User: How can a nanobody grip a surface that mixes aromatic rings, which favor burial, with charged and polar groups, which need partners once water is displaced? The target is a bacterial ClpX-type ZB domain-containing protein.

Target: MNSPNEDDWRITGQEKYLDGAVLELREYFPPSAEWEHDHCEFCWSKFCRSNEAECLHEGYVTEDGKHWICSNCFKDFQDRFHFSLKQI

Starting nanobody: QVQLVESGGGLVQAGGSLRLSCAASGFTEDIIAYNWFRRAPGKEREFVAAIDVEDGKTFYTDSVQGRFTISRDHAKNTVSLQMNSLRPEDTAVYYCAAKDFRNGRSRVYWGQGTRVTVSA

Modelled complex:
Amino acid sequence: MNSPNEDDWRITGQEKYLDGAVLELREYFPPSAEWEHDHCEFCWSKFCRSNEAECLHEGYVTEDGKHWICSNCFKDFQDRFHFSLKQI
Amino acid sequence: QVQLVESGGGLVQAGGSLRLSCAASGFTEDIIAYNWFRRAPGKEREFVAAIDVEDGKTFYTDSVQGRFTISRDHAKNTVSLQMNSLRPEDTAVYYCAAKDFRNGRSRVYWGQGTRVTVSA
């Protein structure tokens, strides 16, 4: 953010498991009732069902459902991580 | 599974210093990064500082660069934020957070926060 364009506090090695990922824009639903929220893989913003002000209700998710990415981080990192969208 | 407890907050005059600590417990072996965030009254939570566990690389938001230092004591599972040259604008609740990665999945854990008040 305040460094050369390759230095970003949001990047912590995710390219090992997210490079080239196929993502789909989805409304956020947790995988079970006891799983109340997830976080963006990059900025740690919260995904949940509640209406609290800091809760995201949609984002980009990997095909296996394990990794959620907010819209801002999708825009920022799409080219760097070679993200593609599930067929439209 | 991971618990984070912040300490070291308090009241300090502008120009002063404080050192915040964050003690991690539970299954800490898979933690890959620690962050400090802060929330001033009536504002959204903002990023302050981060440290990568693997390579020790650190990051800071512009307004604290050169004044704050994040550091990690691996043996004690403790992350610290040394805050120097404090300004009234640094007044906020400071949150420690950690991210793990295990079995192809990551999670973020948050502490309850410690209040820092910087008086003019």
């Amino acid at each position: 953010m305040n460094s050369p364009n390759e230095d970003d506090w949001r990047i912590t090695g995710q390219e090992k498991y997210l490079d080239g990922a196929v993502l789909e824009l989805r409304e956020y639903f947790p995988p079970s009732a006891e799983w109340e929220h997830d976080h963006c893989e990059f900025c740690w913003s919260k995904f949940c069902r509640s209406n609290e002000a800091e809760c995201l209700h949609e984002g980009y998710v990997t095909e296996d459902g394990k990794h959620w990415i907010c819209s801002n981080c999708f825009k920022d990192f799409q080219d760097r991580f070679h993200f593609s969208l599930k067929q439209i | 599974q991971v618990q984070l407890v912040e300490s070291g907050g308090g009241l300090v005059q502008a120009g002063g210093s404080l050192r915040l600590s964050c003690a991690a417990s539970g299954f800490t072996e898979d933690i890959i990064a620690y962050n400090w965030f802060r929330r001033a009254p009536g504002k959204e939570r903002e990023f302050v500082a981060a440290i990568d566990v693997e390579d020790g690389k650190t990051f800071y938001t512009d307004s604290v660069q050169g004044r704050f230092t994040i550091s990690r004591d691996h043996a004690k599972n403790t992350v610290s934020l040394q805050m120097n040259s404090l300004r009234p604008e640094d007044t906020a609740v400071y949150y420690c957070a950690a991210k793990d990665f295990r079995n192809g999945r990551s999670r973020v854990y948050w502490g309850q926060g410690t209040r820092v008040t910087v008086s003019a």

Advisor: It has to match both shape and polarity, here on a site made mostly of loops. All structures and binding effects come from a structure prediction model's assessment of the interface, not from measurement. Numbering runs sequentially along each chain, without an antibody scheme, and each mutant is compared with the reference, the best design so far.

User: What does A33V do in the binder's CDR1?

Advisor: Predicted affinity rises. Alanine touches the target's W44, while valine also reaches T12, probably filling spare room with its extra methyl groups. This mutant becomes the reference.

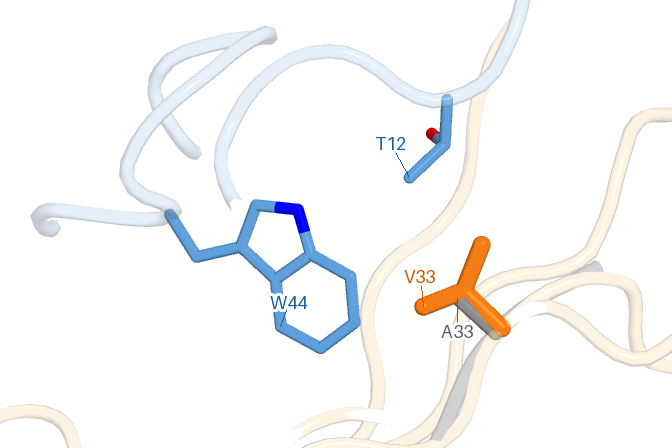
A33V beside target T12 and W44, with the old side chain gray, the new one orange and target residues blue. The close-ups each come from a single predicted structure, whose polar contacts are dashed; the text follows the consensus of the predictions, so the two can differ.

User: And A97I, at the base of CDR3?

Advisor: It is predicted to bind far worse. Alanine lies against target W44, and with isoleucine no reliable pose emerges. The space may be too tight for a larger, branched side chain, so alanine stays.

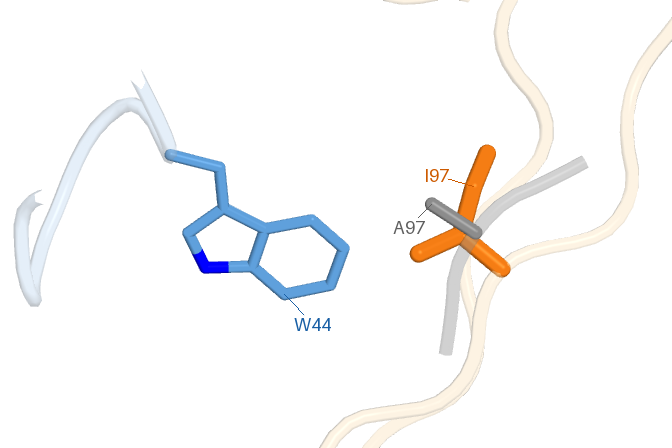
A97I beside target W44.

User: What about V108G in CDR3?

Advisor: Computed binding goes down, and valine is kept. It rests on target H39 and W44, a nonpolar contact that glycine presumably cannot replace, though the mutant's placement is uncertain.

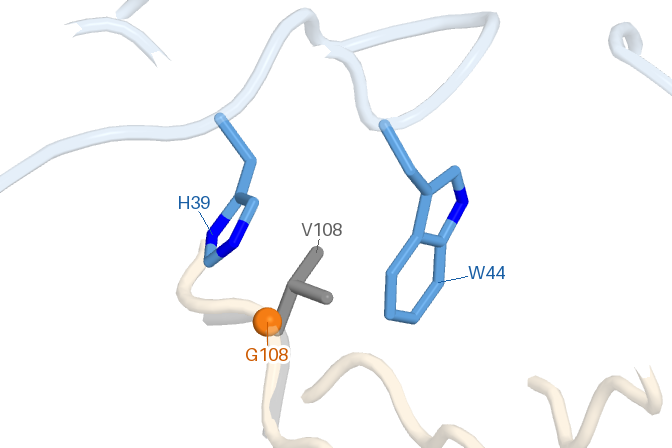
V108G with target H39 and W44.

User: How does N35R in CDR1 fare?

Advisor: It is superior by the score and is carried forward. In the reference, asparagine contacts target W44. Arginine lies against both W9 and W44 and hydrogen-bonds to the target backbone at W9 and F42, while binder W110 gains contact with W44. A long side chain tipped with hydrogen-bond donors seems to suit this mix of rings and backbone carbonyls.

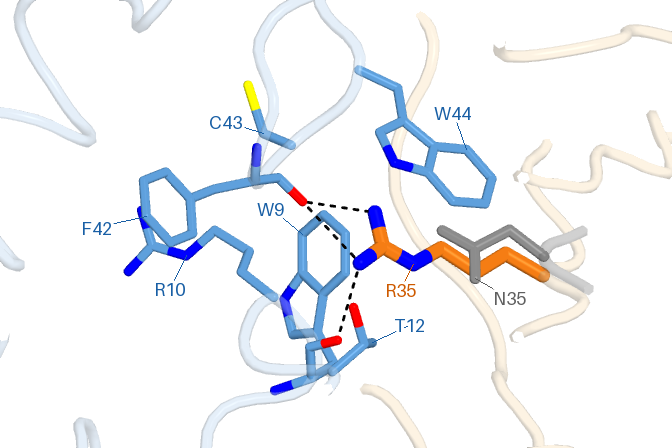
N35R among target W9, F42, W44 and their neighbors.

User: What happens with R35N/F101Y?

Advisor: Predicted affinity falls sharply, so neither is kept. Asparagine touches target W9 and W44 but lacks arginine's backbone bonds. In CDR3, tyrosine meets target Y17 as phenylalanine does, yet binder K99 loses its hydrogen bond to Y17. Removing arginine probably contributes, while tyrosine's share is unclear.

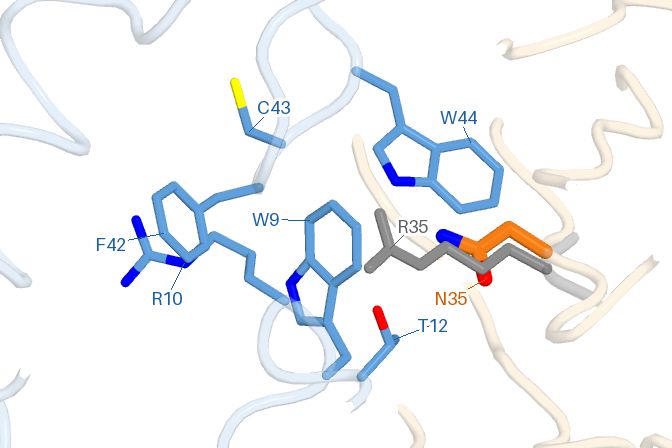
R35N near target W9, F42 and W44.

User: And E54G in CDR2?

Advisor: Computed binding is about the same, and the reference stands. The binder's glutamate only grazes target K16, and glycine has no stable partner, so there may be little to lose. Elsewhere, binder R107 leaves target W35, and binder R105 approaches the like charge of target K66.

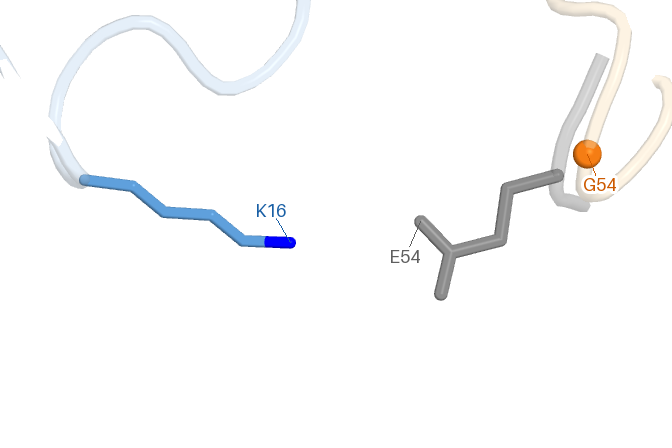
E54G beside target K16.

User: What does K99W do in CDR3?

Advisor: It is far inferior by the score and is dropped. Lysine forms a salt bridge with target E41, hydrogen-bonds to Y17 and the E41 backbone, and lies along W44. Tryptophan yields no dependable pose, plausibly because a bulky neutral ring cannot replace a flexible, charged chain.

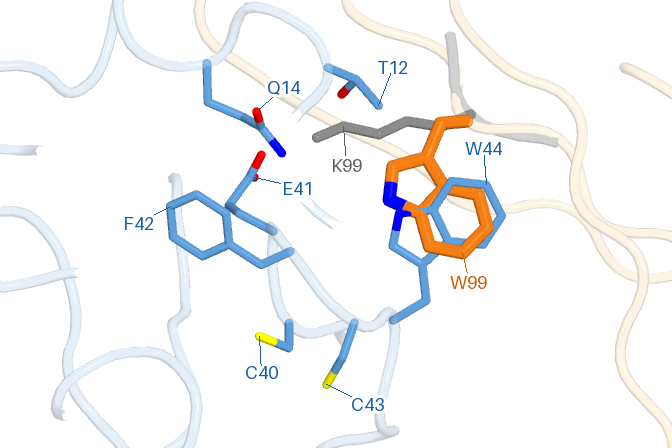
K99W overlaid on the earlier design's pose, near target T12, E41 and W44.

User: How about F101D/R107Y, both in CDR3?

Advisor: Predicted affinity hardly moves, and the pair is not adopted. Aspartate gives up phenylalanine's contact with target Y17, while tyrosine takes over arginine's contact with target W35. Both mutations could be neutral, or their effects could cancel.

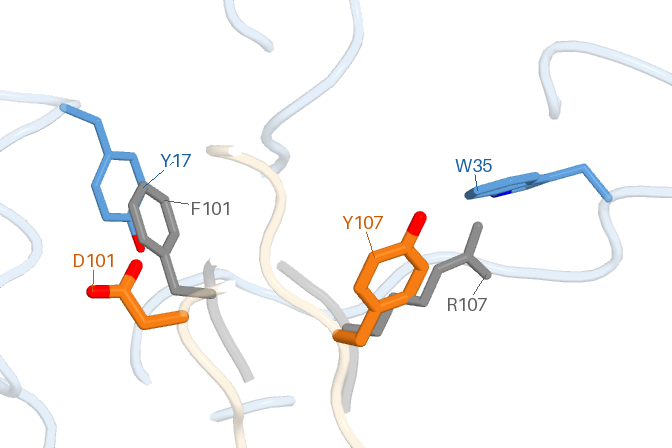
F101D/R107Y with target Y17 and W35.

User: And V33L/K99W?

Advisor: Computed binding goes down steeply, leaving the reference unchanged. Valine's contacts with target T12 and W44 and lysine's network around target E41 give way to an uncertain pose. K99W is already very costly alone, so this says little about leucine.

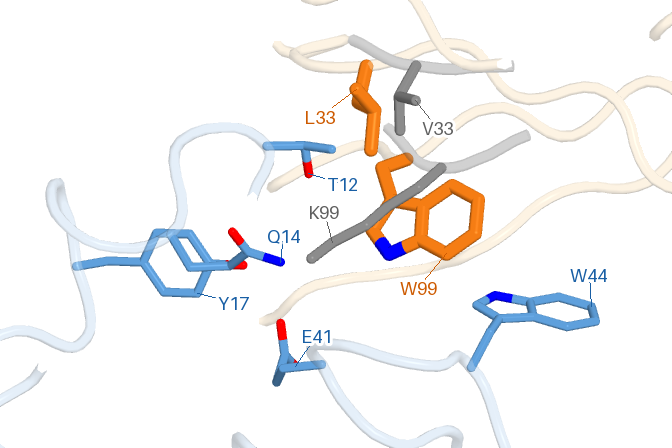
V33L/K99W among target T12, Y17, E41 and W44.

User: What comes of R35N/S106T?

Advisor: This mutant is predicted to bind much worse and is set aside. In CDR3, threonine preserves serine's hydrogen bond to target E41, but asparagine keeps only the contact with target W44. Binder K99 also loses its bond to target Y17 and its salt bridge with E41. These polar contacts may depend on one another, though the two mutations' effects are not separated.

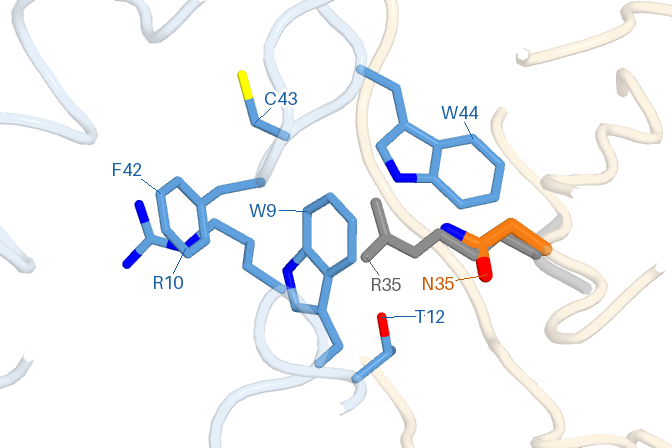
R35N with target W9, F42 and W44.

User: What about S106Y?

Advisor: Predicted affinity falls, so serine stays. Tyrosine trades the hydrogen bond with target E41 for contact with Y17. Meanwhile, binder F101, G104 and R107 lose their respective contacts with target Y17, H67 and W35, suggesting that the large ring displaces CDR3.

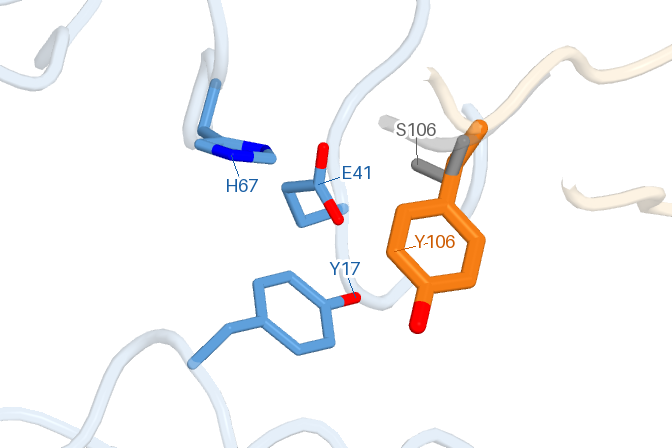
S106Y near target Y17, E41 and H67.

User: How does R35Q do?

Advisor: By the score it is far inferior, and arginine is retained. The mutant cannot be placed with confidence. Glutamine can donate hydrogen bonds, but it is shorter and uncharged, so it may fail to bridge the target backbone at W9 and F42.

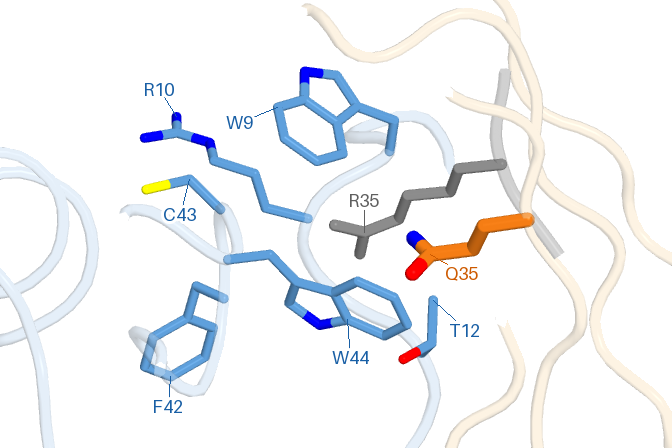
R35Q among target W9, F42 and W44.

User: And S106E?

Advisor: It is predicted to bind worse and is not kept. Glutamate touches and hydrogen-bonds to target Y17, but puts a negative charge beside target E41, serine's former partner. Binder K99 loses its salt bridge and backbone bond to E41, and binder F101 leaves Y17. Repulsion and crowding probably outweigh the new bond.

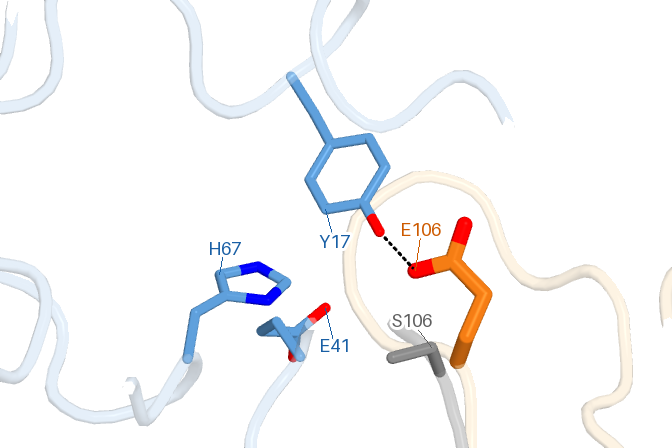
S106E near target Y17, E41 and H67.

User: What does D100E/G104N do in CDR3?

Advisor: Computed binding goes up, and both mutations enter the reference. Asparagine keeps glycine's backbone hydrogen bond to target H67 and adds a side-chain bond to it. Neither acid at binder position 100 steadily touches the target. The gain comes even though binder R107 leaves target W35 and binder R105 nears the positive target K66. The added bond is a plausible cause, but neither mutation is tested alone.

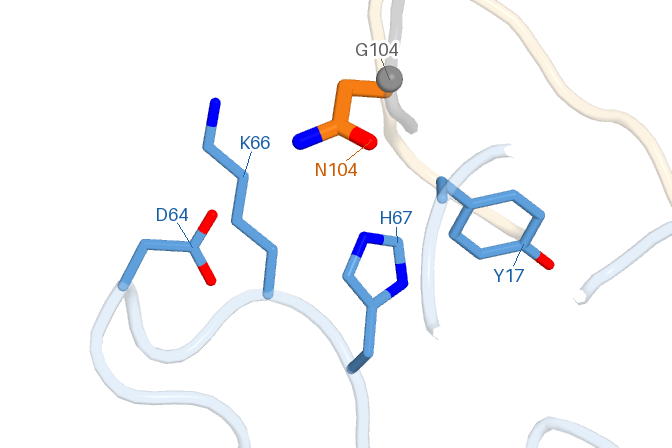
G104N with target Y17, D64, K66 and H67.

User: How about F101T?

Advisor: Predicted affinity falls a long way, so phenylalanine remains. Threonine loses the contact with target Y17, and binder N104 loses its side-chain bond to target H67, although binder R107 regains target W35 and the R105 charge conflict eases. The ring may support this version of the loop. Losing Y17 cannot be the whole explanation, since F101D/R107Y loses it too with little predicted change.

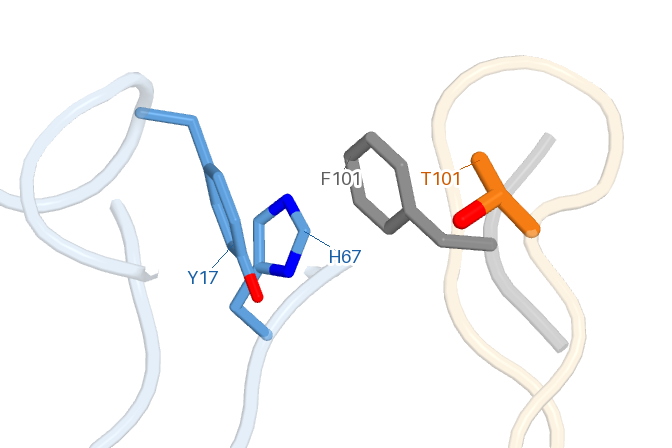
F101T beside target Y17 and H67.

User: And R35N/N104G?

Advisor: Computed binding goes far down, and the reference holds. Arginine's bonds to the target backbone at W9 and F42 disappear, as does the side-chain bond from binder N104 to target H67. A salt bridge from binder E54 to target K16 and relief of the R105 charge conflict apparently cannot compensate.

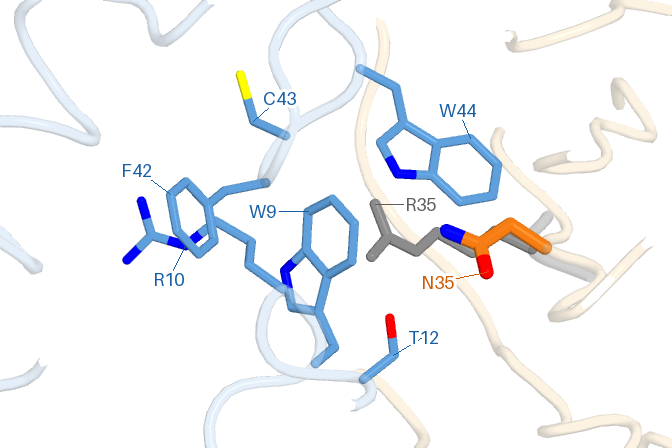
R35N beside target W9, F42 and W44.

User: Which design is best overall?

Advisor: The one carrying A33V/N35R/D100E/G104N, which has a confidently modelled interface and is predicted to bind far better than the start.

Final nanobody: QVQLVESGGGLVQAGGSLRLSCAASGFTEDIIVYRWFRRAPGKEREFVAAIDVEDGKTFYTDSVQGRFTISRDHAKNTVSLQMNSLRPEDTAVYYCAAKEFRNNRSRVYWGQGTRVTVSA

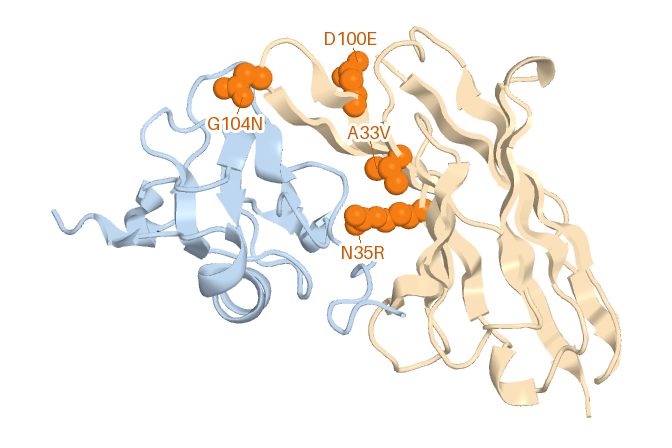
The final complex, with the target pale blue, the binder pale orange and side chains that differ from the start as orange spheres.

User: What does this target want from a binder?

Advisor: The predictions favor close cover of the target's W9 and W44. Binder F37, F47 and F59 surround W9, while the modest nonpolar side chains of V33, A97 and V108 fit against W44. Long, positive side chains combine packing with polar bonds: binder R35 reaches the target backbone, and K99 engages target E41 and Y17. Further along CDR3, the favored arrangement has aromatic F101 on target Y17, the small hydroxyl of S106 at target E41, and N104, gained together with E100, bonded to target H67.

The predictions argue against adding bulk at binder positions 97, 99 or 106, removing the side chain at 108, replacing R35 with a shorter amide, putting threonine at 101, or placing an acid beside the target's E41.